Fitting a helical minibinder to an SHSP domain

How can a helix hold on to a surface made of strands and loops? Its own backbone hydrogen bonds are mostly spoken for, so its side chains must do the work, covering greasy patches and replacing the water they strip from polar groups. That was the problem posed by this site on an SHSP domain-containing protein from Acidimicrobiales.

The target sequence was: MAQDIHTGDPQPVPLNVYETTDAVVVVAPLPGVMAEDVDVRVTEGRLEISARMRTPAPKDYIIHEWHYGPWERSIDLPHGFGGEARASFGNGQLAISVRRGEGGGRGDVTVASAGPGL

The starting design, an 80-residue minibinder, was: SWEDMSVEELKEMLKDYVAQLKDQLEQLPDSEGNRQFRAYAEFMIELAEELLKEGNATKEQLEWFLDQLQFVMEMIEEMS

Backbone model:
Amino acid sequence: MAQDIHTGDPQPVPLNVYETTDAVVVVAPLPGVMAEDVDVRVTEGRLEISARMRTPAPKDYIIHEWHYGPWERSIDLPHGFGGEARASFGNGQLAISVRRGEGGGRGDVTVASAGPGL
Amino acid sequence: SWEDMSVEELKEMLKDYVAQLKDQLEQLPDSEGNRQFRAYAEFMIELAEELLKEGNATKEQLEWFLDQLQFVMEMIEEMS
Repeated sequence: MAQDIHTGDPQPVPLNVYETTDAVVVVAPLPGVMAEDVDVRVTEGRLEISARMRTPAPKDYIIHEWHYGPWERSIDLPHGFGGEARASFGNGQLAISVRRGEGGGRGDVTVASAGPGL
Repeated sequence: SWEDMSVEELKEMLKDYVAQLKDQLEQLPDSEGNRQFRAYAEFMIELAEELLKEGNATKEQLEWFLDQLQFVMEMIEEMS
């Protein structure tokens, strides 16, 4: 009975966001998420994050305030941050920067991983 | 621990961590297996350096980078 687990709406990814002179920086805690299960996209002034937190064997929880499965978050970027987007995932955290300016492209952002070397 | 350090002391420590990590990355073999990790570490260095240029960096921001760079340096030690 574990072939398809669509357990409801994705949970919102919590974010810390700050600006520097040259970029907006977004940091998200995603503990237990695998780097290959994180997607980052930039579209017309928006940043979209999705992560697929893998589901463990079923449990009878005494306290159950969050669930495994999908996590998502979309935000509007501050005005003026349309430059190159970069991302990395490591130490249970996703870090994203979008540079000030224009011409950074649209679509998927490559996520550099701190995963094991082998 | 960082809790008793001033912003200026944290900035100096972060500068030291950046320099130390750059040296360690120069010694890290440039293999295909290290390529993603190198890109990750270099991005973290870039973000740290950008924060260090800001006159309004907070203790929380600086401490976050100190923790991340320490993680990266420990990973390099384990890869060696």

Every structure and binding effect here was computed, and nothing was measured. Each round made one swap in the binder and compared the result with the working design, the best one up to that point.

We begin in helix 3, with Gln68 to Thr. Predicted binding to the target was far lower. The glutamine had hydrogen-bonded to the target's Asn91, whereas the variant could not be placed with confidence. Threonine is polar too, but probably too short to bridge that gap. Gln68 stayed.

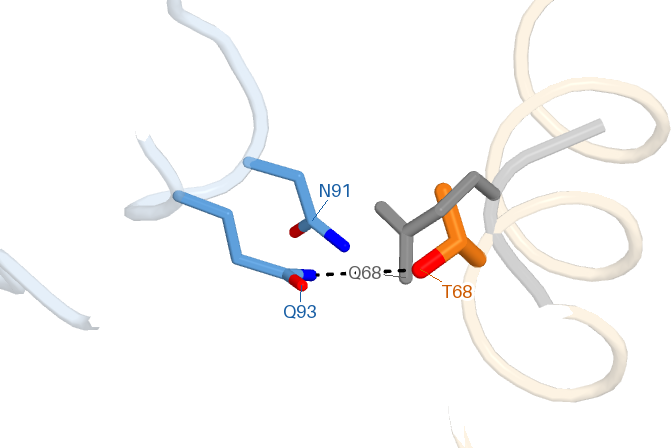
Gln68 to Thr near the target's Asn91 and Gln93, with the old side chain gray, the new one orange and target residues blue. Each close-up shows one of several predicted models, with close polar atoms joined by dashes; a bond that most other predictions lack is treated as absent in the text.

Consider Tyr40 to Gln, in helix 2. The modelled affinity was sharply lowered. The tyrosine had lain across the target's Ser88 to Gly90 and Ala112 to Ala114, and without it no reliable binding arrangement emerged. A broad ring can cover both stretches at once, which a slender glutamine presumably could not, so Tyr40 remained.

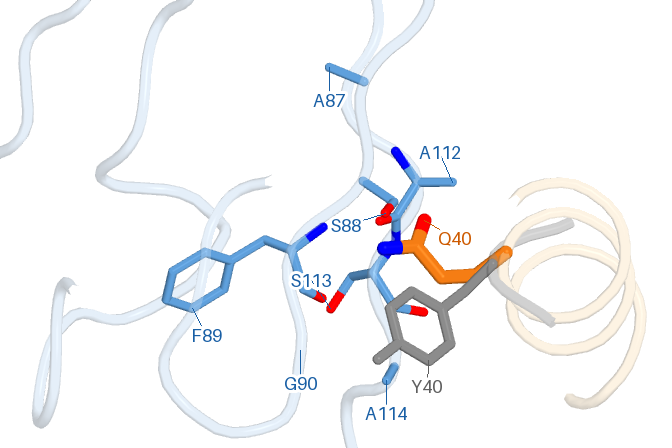
Tyr40 to Gln, overlaid on the earlier design's pose, with the target's Ala87 to Gly90 and Ala112 to Ala114.

Gln36 to Glu, also in helix 2, yielded a binder predicted to grip much more firmly. The glutamine had only grazed the target's Ala112 and Ser113. Glutamate settled against both and hydrogen-bonded to the Ser113 backbone, plausibly because a carboxylate is a strong acceptor for a backbone NH. Elsewhere, the binder's Met75 gained contact with the target's Leu118. This became the working design.

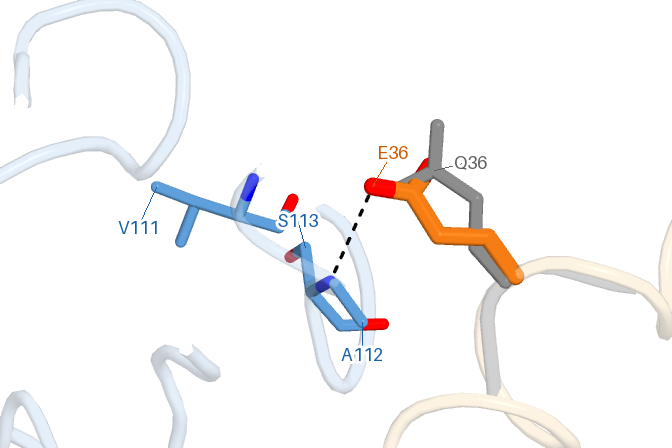
Gln36 to Glu beside the target's Val111, Ala112 and Ser113.

According to the prediction, Met75 to Gln in helix 3 made the binder better at holding the target. Both side chains rested against the target's Leu118, so the contacts did not explain the gain, though an amide may suit a partly exposed position. Gln75 was carried forward alongside Glu36.

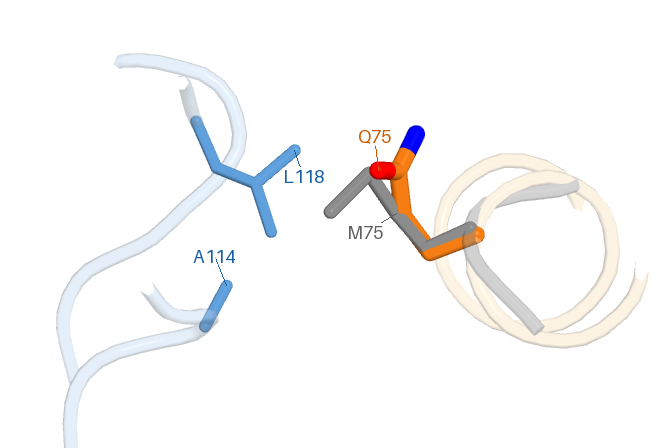
Met75 to Gln near the target's Ala114 and Leu118.

For Leu51 to Ala, in helix 2, computed binding was far lower. Leucine had just brushed the target's Tyr18, and alanine made no lasting contact. That seems too small a loss for such a drop, so the leucine may also have supported the binder's own fold. It was kept.

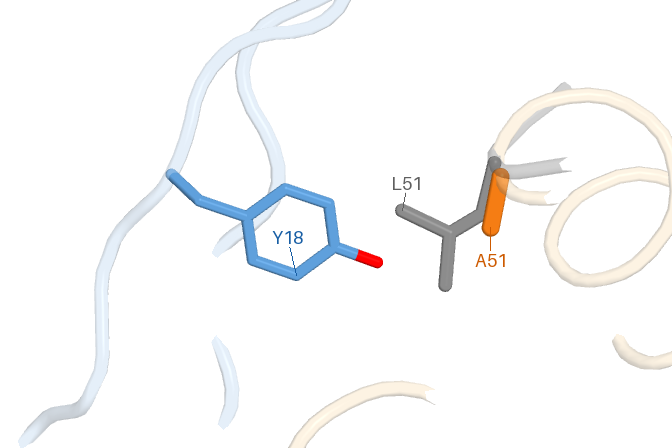
Leu51 to Ala near the target's Tyr18.

Now take Glu36 to Asn. Relative to the working design, predicted affinity was lowered. Asparagine only skimmed the target's Ala112 and Ser113, and the backbone hydrogen bond was gone. Since glutamine had also fallen short despite matching glutamate's length, the charged group probably mattered here. Glu36 stayed.

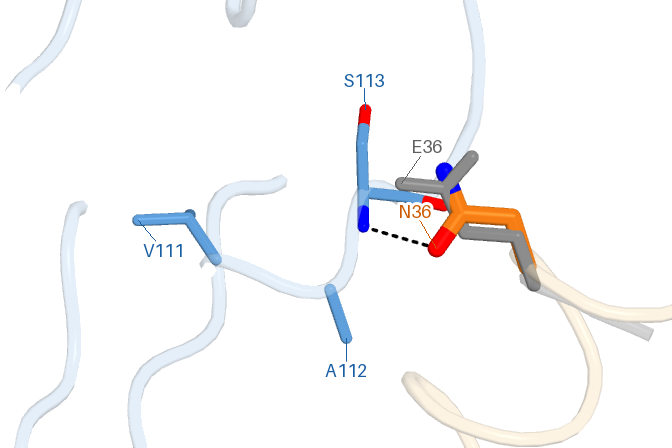
Glu36 to Asn beside the target's Val111, Ala112 and Ser113.

Phe71 to Tyr, in helix 3, gave a binder expected to grip less firmly. Phenylalanine had touched the target's Asn91, Ala114 and Leu118, but tyrosine kept only Asn91. The added hydroxyl likely sat poorly beside the nonpolar pair and displaced the ring. Phe71 was retained.

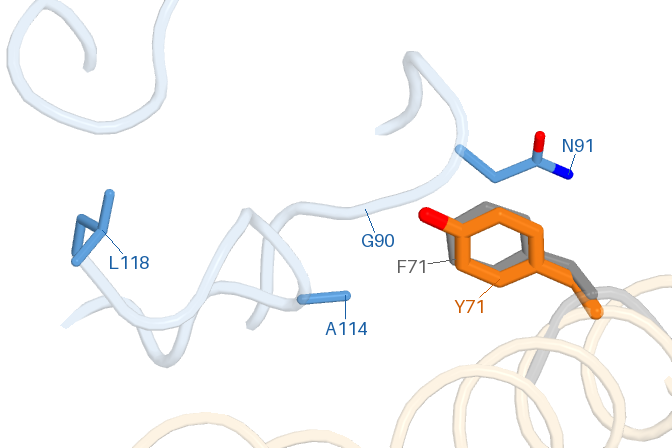
Phe71 to Tyr among the target's Gly90, Asn91, Ala114 and Leu118.

By the prediction, Gln61 to Met in helix 3 left the binder worse at holding the target. Yet methionine leaned on the target's Tyr18, which glutamine had scarcely reached. The contacts offered no reason for the decline, a reminder that closer contact need not help. Gln61 remained.

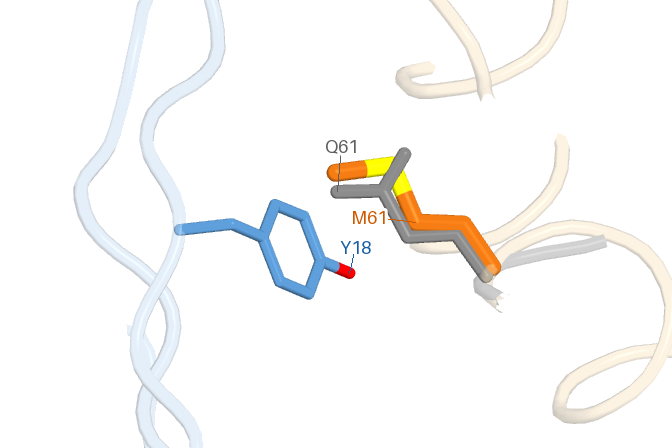
Gln61 to Met beside the target's Tyr18.

With Leu47 to Val, in helix 2, modelled binding was much lower. Leucine had made glancing contact with the target's Val25, Ala95 and Ser97, and with valine the placement of the binder became uncertain. The shorter side chain may have left a gap between helix and sheet. Leu47 was kept.

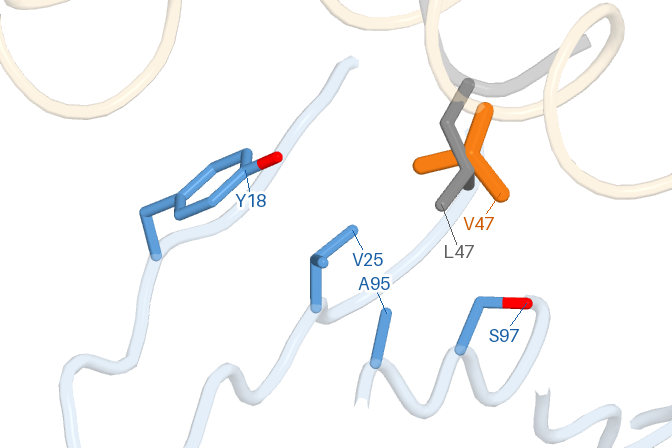
Leu47 to Val near the target's Tyr18, Val25, Ala95 and Ser97.

Consider Glu54 to Tyr, in the loop after helix 2. The computed affinity was lowered. Glutamate had nestled against the target's Thr20 and Thr21, hydrogen-bonding to both the side chain and backbone of Thr21. Tyrosine touched only Thr20, and its bulk apparently did not repay the lost bonds. Glu54 stayed.

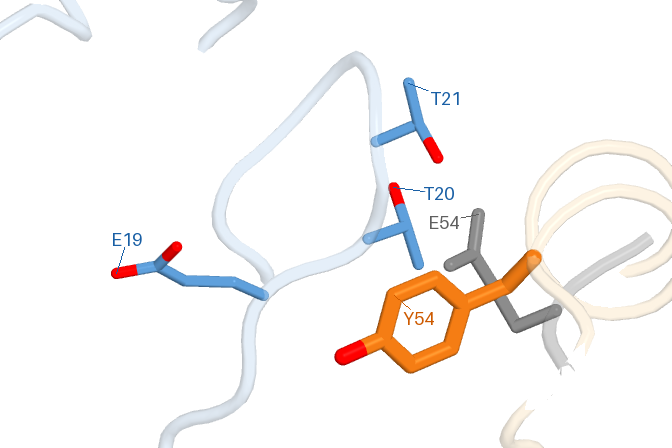
Glu54 to Tyr beside the target's Glu19, Thr20 and Thr21.

Phe43 to Leu, in helix 2, yielded a binder predicted to grip far less firmly. The ring had spread over the target's Arg86, Ala87, Ser88, Ala95 and Ser97, while the leucine variant found no convincing fit. Being hydrophobic was evidently not enough, perhaps because these strands suit a flat face. Phe43 remained.

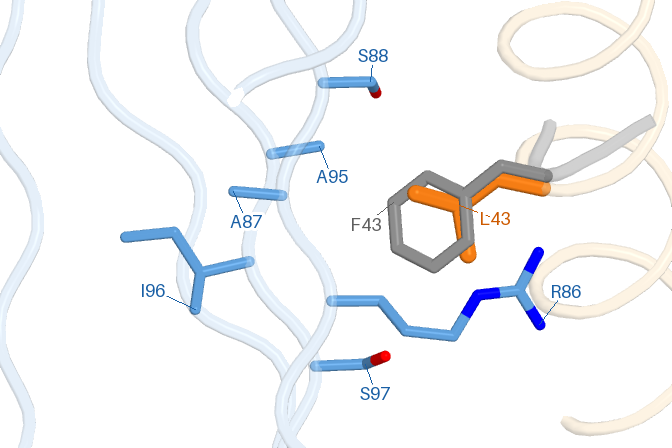
Phe43 to Leu over the target's Arg86 to Ser88 and Ala95 to Ser97.

According to the prediction, Glu60 to Phe in helix 3 made the binder much worse at holding the target. Glutamate had been only fleetingly in touch with the target's Asn16, yet the variant's position on the target was left in doubt. So faint a contact could not account for this. Glu60 was retained.

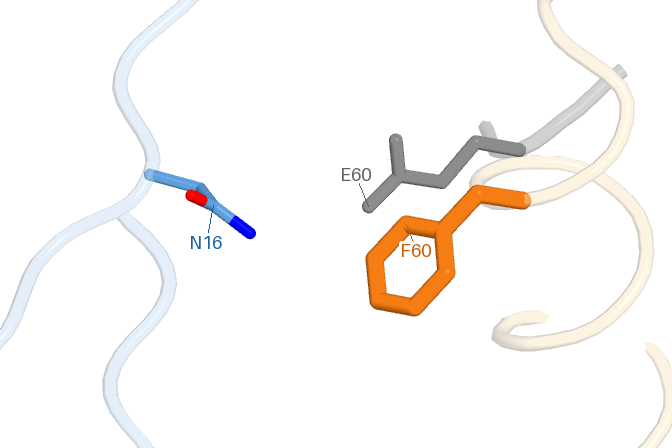
Glu60 to Phe near the target's Asn16.

For Leu47 to Ala, expected binding was far lower. As with valine, leucine's light touch on the target's Val25, Ala95 and Ser97 gave way to an unresolved complex. Alanine forms helices readily, so lost volume was a likelier common cause than a weakened helix. Leu47 stayed.

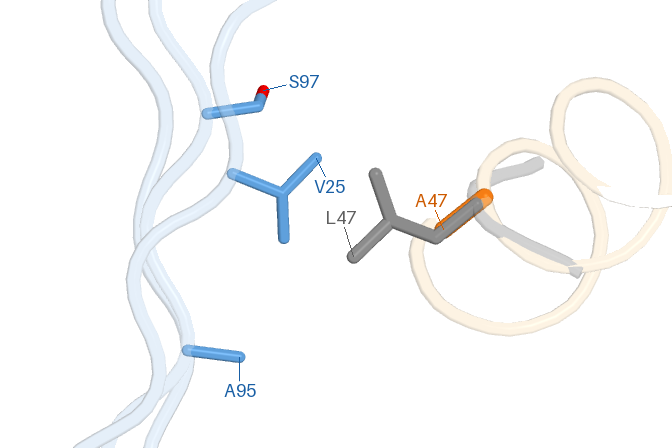
Leu47 to Ala, overlaid on the earlier design's pose, with the target's Val25, Ala95 and Ser97.

Now take Ala39 to Val, in helix 2. Predicted affinity was neither appreciably raised nor lowered. Valine rested on the target's Ala112, which alanine had hardly met. There seemed to be room for the extra bulk but little reward, and the working design kept Ala39.

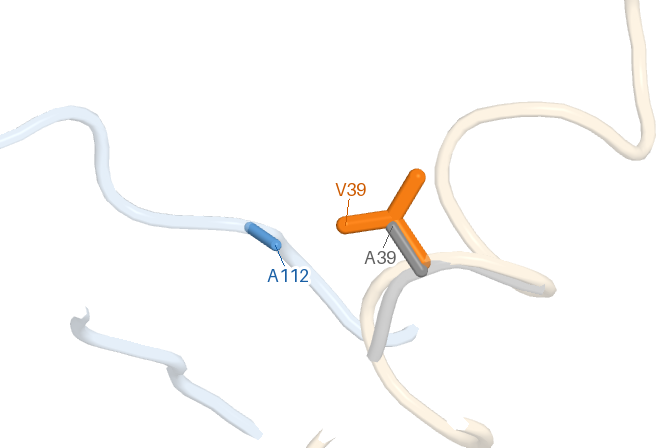
Ala39 to Val beside the target's Ala112.

Glu60 to Val produced a binder modelled to grip far less firmly. Glutamate's marginal contact with the target's Asn16 again gave way to no trustworthy arrangement. With both a large and a small nonpolar replacement faring badly, charge or polarity may have mattered here in a way the contacts did not show. Glu60 remained.

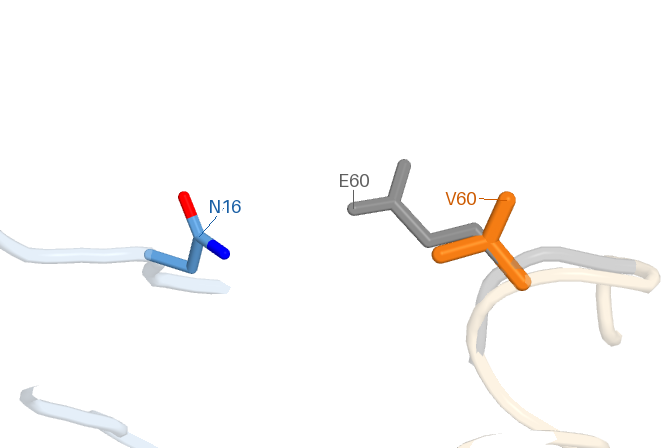
Glu60 to Val near the target's Asn16.

By the prediction, Glu50 to Met in helix 2 made the binder better at holding the target. It gave up a salt bridge to the target's Arg99 for contact with the target's Ala23, and the binder's Phe43 now also reached the target's Ile96. Exposed salt bridges compete with water, so nonpolar packing may have been worth more, especially with the binder's Glu46 still paired to Arg99. Met50 joined the working design.

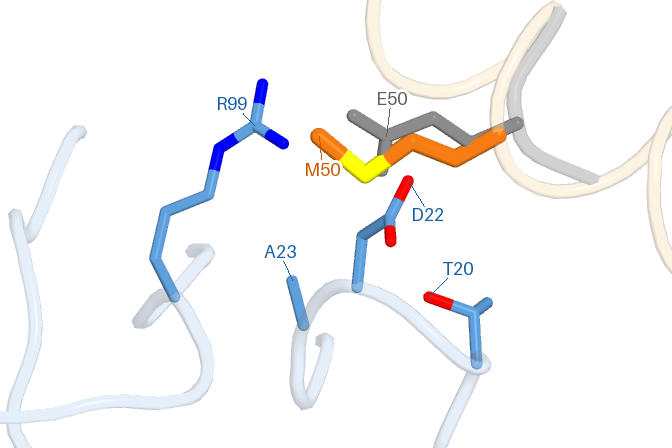
Glu50 to Met among the target's Thr20, Asp22, Ala23 and Arg99.

For Phe43 to Tyr, computed binding was far lower. Tyrosine kept most of the ring's contacts and added hydrogen bonds to the target's Arg86 backbone and to both the backbone and side chain of Ser97. However, it lost the target's Ile96, and the binder's Leu47 lost its packing against the target's Val25. Accommodating the hydroxyl probably disturbed a fit that leucine, being smaller, had failed to fill. Phe43 stayed.

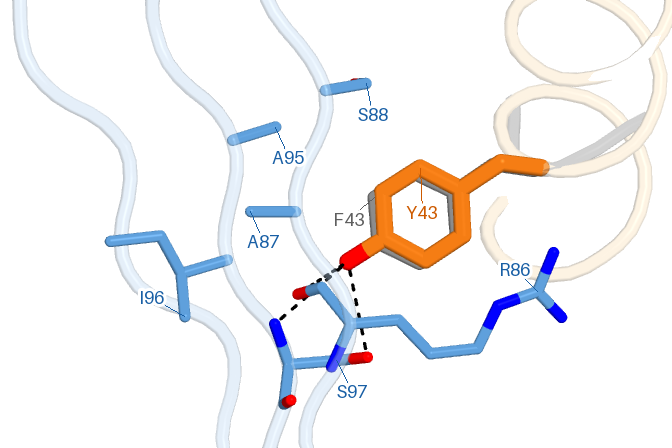
Phe43 to Tyr over the target's Arg86 to Ser88 and Ala95 to Ser97.

The best design overall thus carried Gln36 to Glu, Met75 to Gln and Glu50 to Met. It was predicted to bind far better than the start, through a confidently modelled interface.

Its sequence was: SWEDMSVEELKEMLKDYVAQLKDQLEQLPDSEGNREFRAYAEFMIELAEMLLKEGNATKEQLEWFLDQLQFVMEQIEEMS

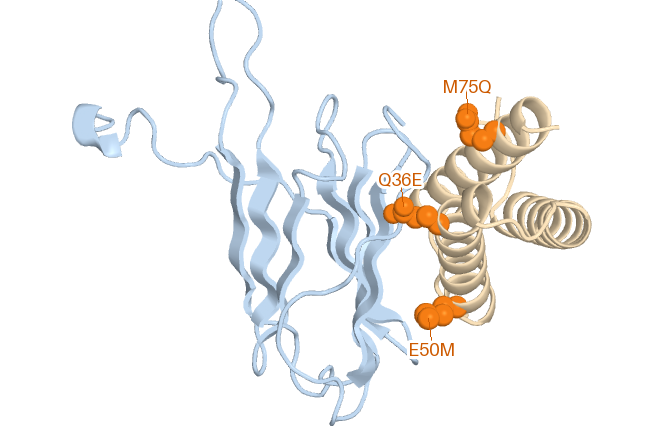
The whole final complex, with the target pale blue, the binder pale orange and the side chains that differ from the start as orange spheres.

So what does this target want? The predictions favored a core of closely fitted binder side chains: Tyr40 spanning the target's Ser88 to Gly90 and Ala112 to Ala114, Phe43 flat on the strands, Leu47 against the target's Val25, and Phe71 by the target's Ala114 and Leu118. Nonpolar Met50 suited the target's Ala23, and Leu51 was worth keeping despite little direct contact.

Around that core, they favored long polar side chains on the binder: Glu36 for the target's Ser113 backbone, Glu54 for its Thr21, Gln68 for its Asn91, and Glu60, Gln61 and Gln75 for less obvious reasons. The binder's Phe37, Glu46 and Trp64 also contributed, meeting the target's Ala114, its Arg86 and Arg99, and its Val27 and Gln93 respectively, but were never varied.

The predictions argued against shrinking the core side chains, adding hydroxyls to the binder's Phe43 or Phe71, shortening its hydrogen-bonding side chains, and putting greasy or aromatic groups at its positions 54, 60 and 61. An extra contact or hydrogen bond was no guarantee of stronger predicted binding.